User: The target is Gene 25-like lysozyme from Oscillospiraceae.

Target sequence: MTLGEAKIQLASSTMEDAEDICECLKVLYSARAGEQGLDRDFGISLDAVDKPTSVAKALLAAEIVRKTKKYEPRVEVVRIEWDTSKVGQGVLIPKVVLRSV

Starting nanobody binder, numbered sequentially: EVQLVESGGGLVQPGGSLRLSCAASGFTFSKYTMSWVRQAPGKGLEWIGEIDTDGNTYYNPSLKSLVTISRDNSKNTLYLQMNSLRAEDTATYYCTATTPDDDYGRPSMTYWGQGTTVTVSS

Predicted structure:
Amino acid sequence: MTLGEAKIQLASSTMEDAEDICECLKVLYSARAGEQGLDRDFGISLDAVDKPTSVAKALLAAEIVRKTKKYEPRVEVVRIEWDTSKVGQGVLIPKVVLRSV
Amino acid sequence: EVQLVESGGGLVQPGGSLRLSCAASGFTFSKYTMSWVRQAPGKGLEWIGEIDTDGNTYYNPSLKSLVTISRDNSKNTLYLQMNSLRAEDTATYYCTATTPDDDYGRPSMTYWGQGTTVTVSS
Repeated sequence: MTLGEAKIQLASSTMEDAEDICECLKVLYSARAGEQGLDRDFGISLDAVDKPTSVAKALLAAEIVRKTKKYEPRVEVVRIEWDTSKVGQGVLIPKVVLRSV
Repeated sequence: EVQLVESGGGLVQPGGSLRLSCAASGFTFSKYTMSWVRQAPGKGLEWIGEIDTDGNTYYNPSLKSLVTISRDNSKNTLYLQMNSLRAEDTATYYCTATTPDDDYGRPSMTYWGQGTTVTVSS
């Protein structure tokens, strides 16, 4: 399983920094940890290619939550909703639902 | 509102045993696949295993002889029994809850806990 492009939903329409937060999260969720020269922990470090879907969901959720808490503390993850329409192609697409802290 | 709260972590000597708990609320516990994931300091996440809604367990082959996962649906609690603990088992342990892949017209959803820390040291 590989991670598809994450969708981001902020649960607050009144956040002054909402656009900036969304851009930060897009970069965070699309980056692969270990590829950043200045911060090797930045990004998502999970390789789920050899994992069943249930295992991949558990691992990716934990990684997304932990990295969001570390790199974008202005928000917290409420839940992750999975789009499994491309699972037959080995792609798992998260919709990360967040709220302001 | 959904909560998963891990407990039972702490300091344990090598060769010891420990049982972790994950107390769940805010959802129908019996309808969720429950899993354990851990992260050792400076390392990536490692899947430990899961227990499905029928009570079937599945384990990471590298950990299968060391751990046992169980659930008590009457107490909304997930358990992880660990035996013969070693220094490399030092980690933060997280529980997760996921609806089954073919759930009833709703997207599959995943929730998680904040983790409990186990330290194996003499």

Reply: All structures and changes in binding here are predictions, not measurements.

User: What happens on mutating the binder's glutamate 50 to asparagine and threonine 110 to tyrosine?

Reply: Glu50 in CDR2 hydrogen-bonds to target Ser54. Thr110 in CDR3 rests against target Ala61 and Trp82, hydrogen-bonding to Trp82 and the Ile80 backbone. The variant is predicted to destabilize the complex, so the starting design remains the current lead. No reliable bound structure emerges. Tyrosine may be too bulky here, but either mutation could be responsible.

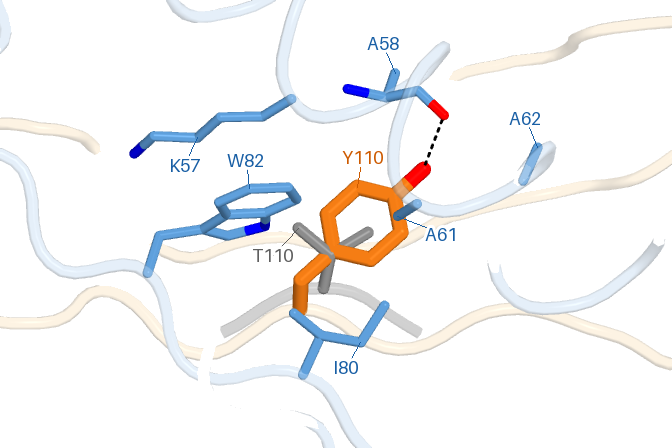
Threonine 110 to tyrosine, with the old side chain gray, the new one orange, and target residues including Ala61, Ile80 and Trp82 blue. Here and below, any dashes link polar atoms that lie close in one sampled model; the text goes by what most predictions agree on, which may be fewer bonds.

User: What about proline 107 to glutamate?

Reply: Pro107 in CDR3 only grazes target Glu81 and Trp82. Predicted stability is about the same, and the mutation is not kept. Glu107 lies near the like-charged target Glu81, apparently at little cost.

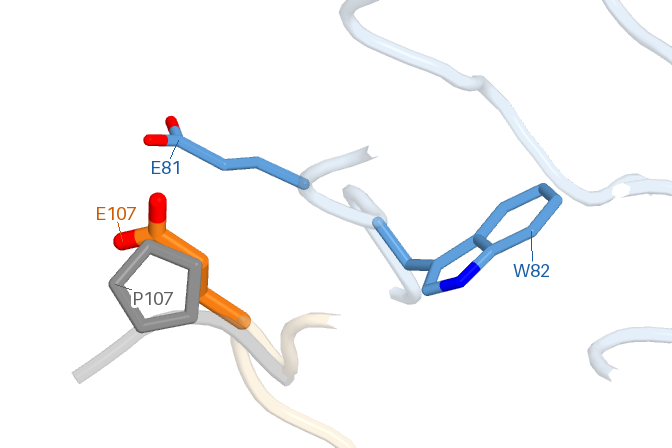
Proline 107 to glutamate beside target Glu81 and Trp82.

User: And proline 107 to tryptophan with serine 108 to tyrosine?

Reply: Next to the lightly engaged Pro107, Ser108 hydrogen-bonds to target Lys57 and lies against target Trp82, pairing with its backbone. Together the mutations are predicted to destabilize the complex and are dropped. Trp107 meets target Glu81, Trp82 and Asp83, while Tyr108 keeps the backbone pairing and reaches target Thr84, as does the binder's Arg106 through a backbone hydrogen bond. Losing the bond to Lys57 may outweigh these gains.

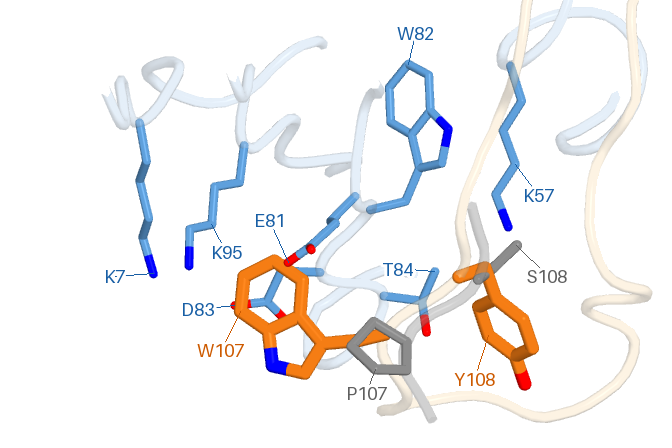
Serine 108 to tyrosine and proline 107 to tryptophan, with target residues including Lys57, Glu81, Trp82 and Thr84.

User: How do threonine 96 to alanine and tyrosine 111 to asparagine fare?

Reply: In CDR3, Thr96 brushes target Ala58 and Tyr111 leans on target Arg79. The pair is predicted to neither stabilize nor destabilize the complex, so the current lead stands. Ala96 has no lasting contact, and Asn111 hydrogen-bonds to the backbone of target Val78, perhaps offsetting the lost ring.

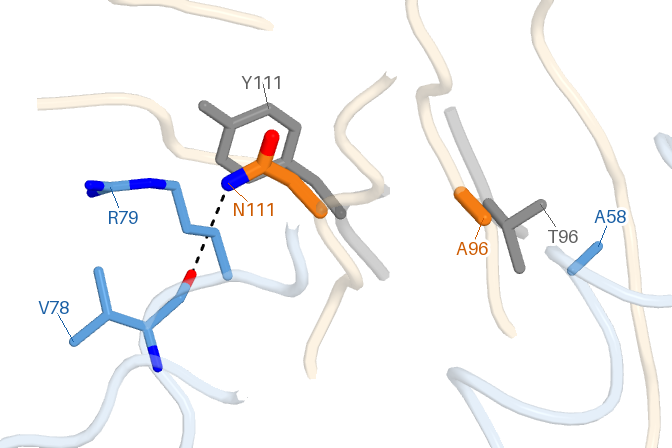
Tyrosine 111 to asparagine and threonine 96 to alanine, with target Ala58, Val78 and Arg79.

User: What about tyrosine 32 to phenylalanine with aspartate 101 to proline?

Reply: Tyr32 in CDR1 has no persistent target contact, while Asp101 in CDR3 forms a salt bridge with target Lys57. This variant is predicted to stabilize the complex and becomes the current lead. Neither new residue holds the target and the salt bridge is gone, so contacts do not explain the gain. Proline might stiffen the loop, but the mutations' effects cannot be separated.

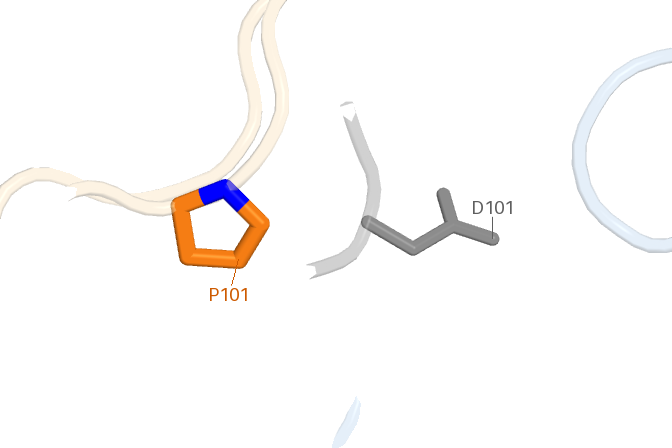
Aspartate 101 to proline, with the old binder laid onto the new pose and no target residue close enough to draw.

User: And serine 35 to glycine with serine 108 to aspartate?

Reply: Ser35 in CDR1 skims target Ala58, and Ser108 bonds to target Lys57 and Trp82. The prediction is a destabilized complex, so both serines stay. Gly35 loses its contact, while Asp108 keeps the Trp82 contacts and forms a salt bridge with Lys57. Stripping water from aspartate may cost more than the bridge returns, or glycine may loosen the binder.

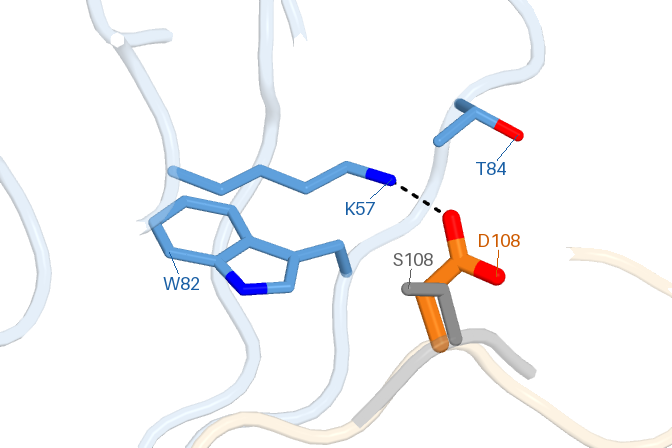
Serine 108 to aspartate with target Lys57, Trp82 and Thr84.

User: What does lysine 31 to arginine do?

Reply: Lys31 in CDR1 has no regular partner on the target. The swap leaves predicted stability essentially unchanged and is not adopted. Arg31 keeps the charge and likewise finds no partner.

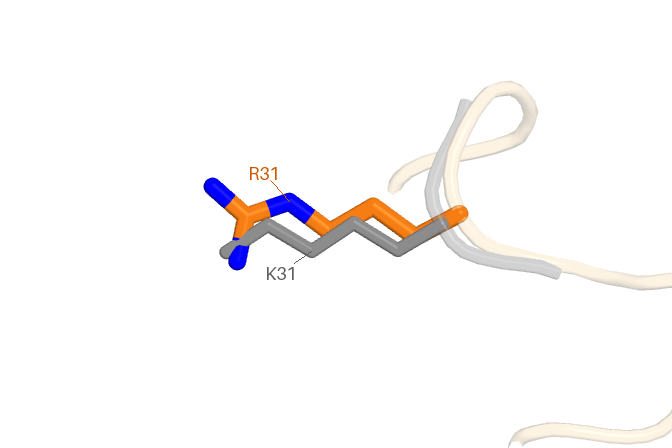
Lysine 31 to arginine, with no target residue near enough to show.

User: How about methionine 109 to threonine?

Reply: Met109 in CDR3 lies against target Glu81. Threonine is predicted to stabilize the complex and joins the current lead. It rests on target Arg79 instead. Its neighbors pair with the backbone of a target strand at Ile80 and Trp82, so a beta-branched residue, which favors extended backbones, plausibly supports that pairing.

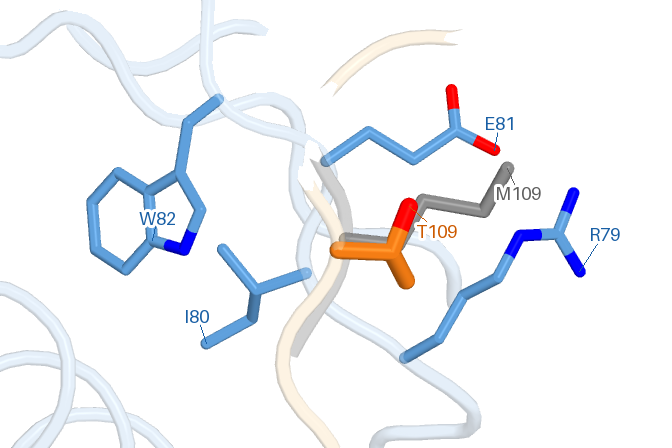
Methionine 109 to threonine along target Arg79, Ile80, Glu81 and Trp82.

User: And threonine 109 to aspartate?

Reply: Thr109 sits against target Arg79. Aspartate is predicted to destabilize the complex severely, so threonine stays. The variant cannot be placed reliably on the target. Although Arg79 could offer a salt bridge, nearby target Glu81 may repel aspartate, which also suits strands poorly.

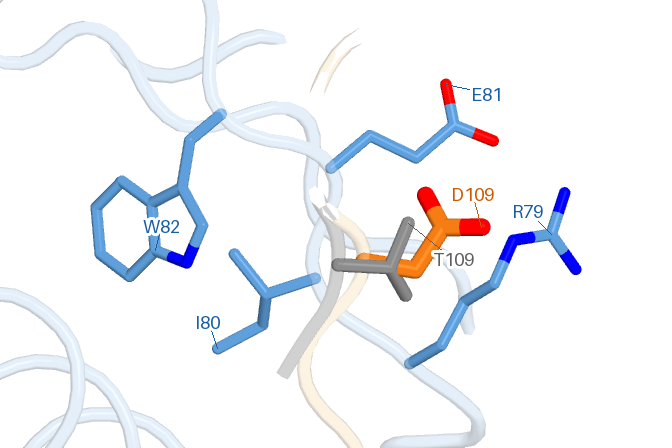
Threonine 109 to aspartate, with target Arg79, Ile80, Glu81 and Trp82.

User: What comes of arginine 106 to asparagine?

Reply: Arg106 in CDR3 makes no sustained target contact. The complex is predicted to be about as stable as before, and the current lead stands. Asn106 is equally unengaged, suggesting this charge matters little.

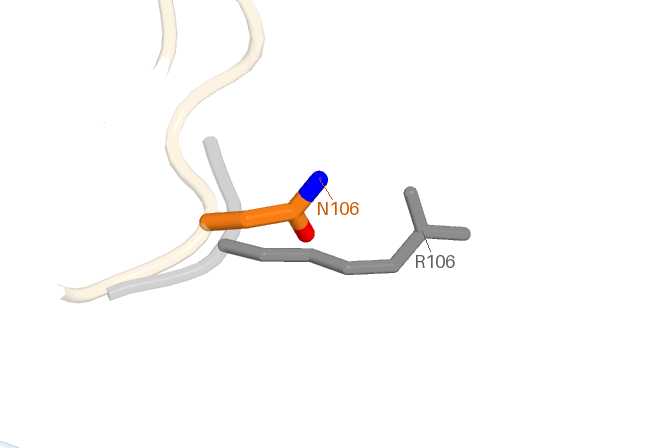
Arginine 106 to asparagine, with no target residue in drawing range.

User: What about threonine 98 to isoleucine with tyrosine 104 to serine?

Reply: In CDR3, Thr98 lightly touches target Lys57, and Tyr104 has no consistent contact. These mutations are predicted to destabilize the complex and are left behind. Ile98 presses against target Lys57 and Ala58, while Ser104 stays free. The added contact does not explain the loss, and either mutation might disturb the loop's shape.

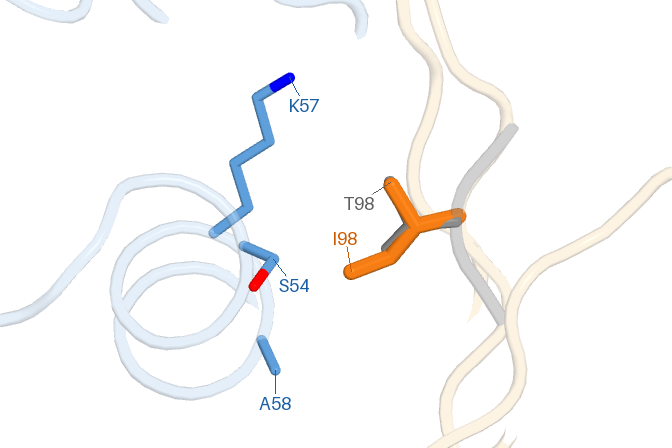
Threonine 98 to isoleucine near target Ser54, Lys57 and Ala58.

User: And threonine 99 to serine?

Reply: Thr99 in CDR3 has no lasting hold on the target. Serine is predicted to stabilize the complex, making this variant the current lead. Ser99 has no such hold either, so the benefit may be indirect, perhaps through loop conformation.

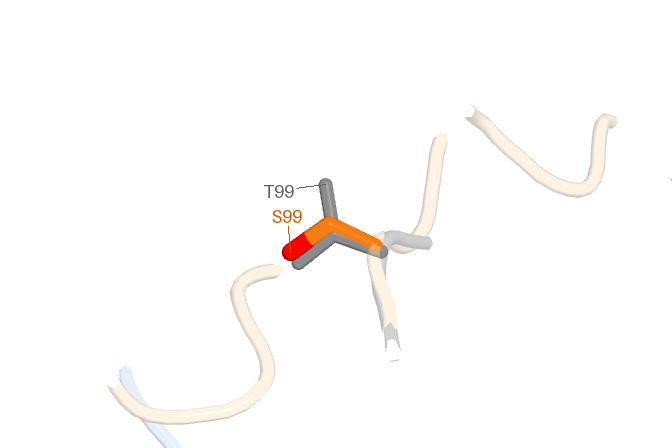
Threonine 99 to serine, with no target residue close enough to draw.

User: How do threonine 109 to glutamine and threonine 110 to valine fare?

Reply: Thr109 contacts target Arg79, while Thr110 touches target Ala61 and bonds to Ile80 and Trp82. A strongly destabilized complex is predicted, so both threonines remain. No dependable bound arrangement emerges. Valine lacks threonine's hydroxyl and glutamine lacks its beta branch, and either loss could matter.

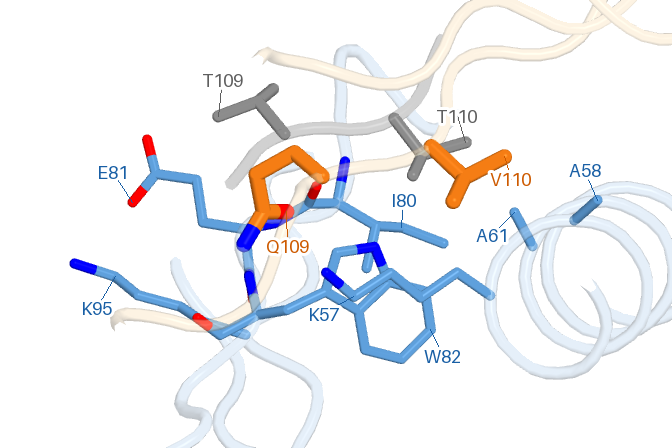
Threonine 110 to valine and threonine 109 to glutamine, laid onto the earlier design's pose, with target residues including Ala61, Ile80, Glu81 and Trp82.

User: What does asparagine 56 to threonine do?

Reply: Asn56 in CDR2 does not steadily engage the target. Predicted stability hardly moves, and the mutation is not retained. Thr56 makes no regular contact either, which probably explains the indifference.

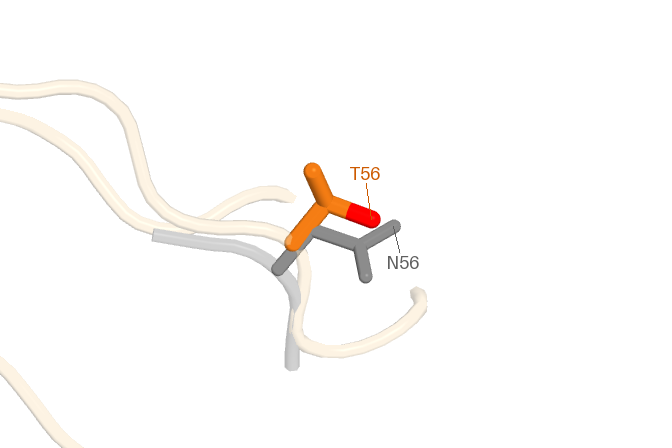
Asparagine 56 to threonine, with no target residue near enough to show.

User: What about lysine 31 to arginine on the current lead?

Reply: Lys31 still lacks a target partner. The mutation is again predicted to be neutral, so lysine stays. Arg31 gains no contact in this background either.

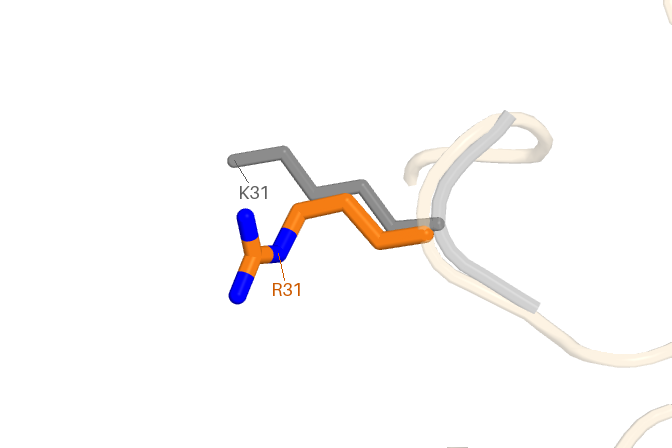
Lysine 31 to arginine, with no target residue in drawing range.

User: And tyrosine 58 to aspartate with threonine 109 to lysine?

Reply: The binder's Tyr58, in CDR2, has no persistent contact, while Thr109 rests on target Arg79. The combination is predicted to destabilize the complex and is discarded. Asp58 remains unengaged, and Lys109 still lies against Arg79. Like charges side by side may be the cost, though Asp58 could contribute.

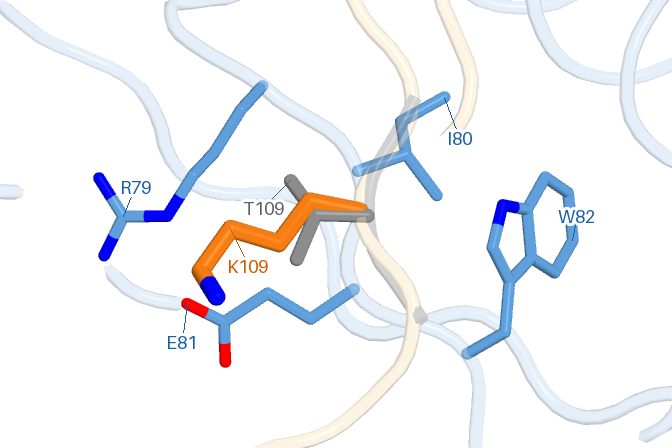
Threonine 109 to lysine beside target Arg79, Ile80, Glu81 and Trp82.

User: What happens with serine 35 to arginine?

Reply: Ser35 just reaches target Ala58. Arginine is predicted to destabilize the complex greatly and is not kept. Arg35 presses on target Ser54 and hydrogen-bonds to its backbone, while the binder's Glu50 loses its own bond to Ser54. The long side chain probably crowds this spot and displaces a useful interaction.

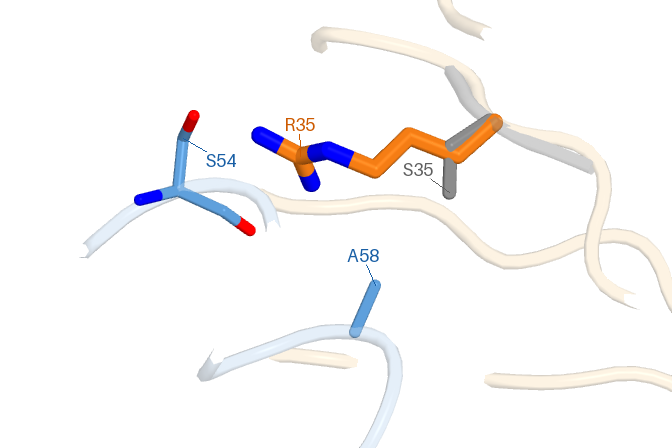
Serine 35 to arginine near target Ser54 and Ala58.

User: How about glutamate 50 to threonine with serine 108 to phenylalanine?

Reply: Glu50 bonds to target Ser54, and Ser108 to target Lys57 and Trp82. This variant is predicted to destabilize the complex sharply, so the current lead holds. Thr50 has no steady contact. Phe108 lies against Lys57 and Trp82 and keeps the backbone pairing, but lacks the hydrogen bond to Lys57. Either lost polar contact could underlie the drop.

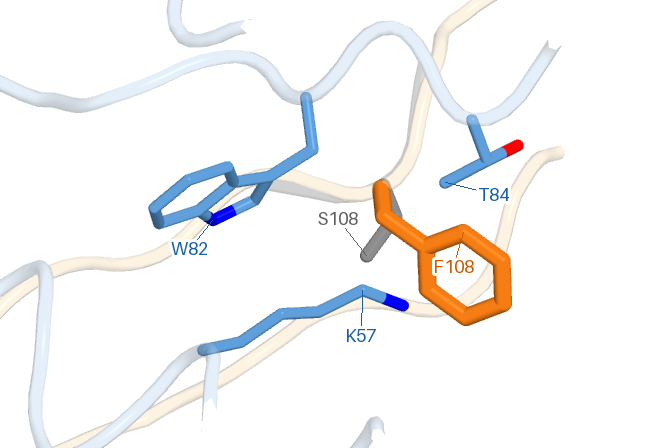
Serine 108 to phenylalanine with target Lys57, Trp82 and Thr84.

User: Where does that leave the design?

Reply: The best design carries tyrosine 32 to phenylalanine, threonine 99 to serine, aspartate 101 to proline and methionine 109 to threonine. Together they are predicted to stabilize the complex greatly relative to the start, with moderate confidence in the modelled interface.

Final sequence: EVQLVESGGGLVQPGGSLRLSCAASGFTFSKFTMSWVRQAPGKGLEWIGEIDTDGNTYYNPSLKSLVTISRDNSKNTLYLQMNSLRAEDTATYYCTATSPPDDYGRPSTTYWGQGTTVTVSS

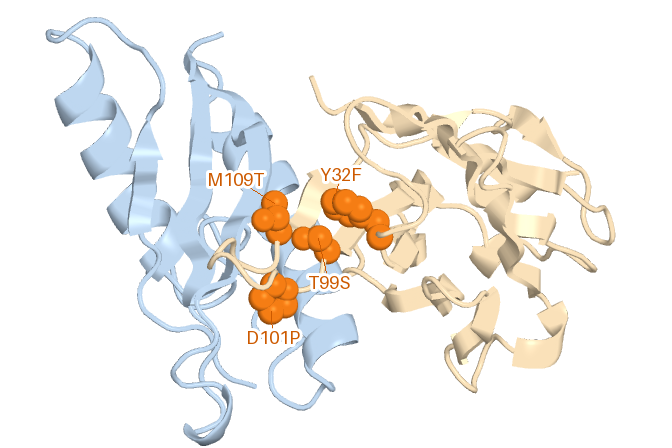
The whole final complex, with the target pale blue, the binder pale orange and side chains that differ from the start as orange spheres.

User: What does this target want from a binder?

Reply: The predictions favor a CDR3 that pairs with the target's strand through small, uncharged hydroxyl residues: Ser108 against target Lys57 and Trp82, Thr109 against Arg79, and Thr110 against Ala61, Ile80 and Trp82. On either side, Pro107 meets target Glu81 and Tyr111 meets target Arg79, and both positions tolerate some change.

The binder's framework supplies hydrophobic contacts, untested by these mutations: Val37 and Trp47 on target Leu59, Trp47 also on Val55, Leu45 on Ala62 and Glu63, and Trp112 on Val65 and Val77 through Ile80. Polar links join binder Glu50 to target Ser54, Gln39 to Arg66, and Glu1 to Arg99.

In the binder, the predictions favor keeping Glu50 and Ser35, along with Ser99 and the Phe32 and Pro101 pair, which seem to act indirectly. They disfavor aspartate at 109 and arginine at 35 most clearly. On the weaker evidence of paired mutations, they also disfavor bulk or charge at 108, long polar side chains at 109, and replacing Thr110.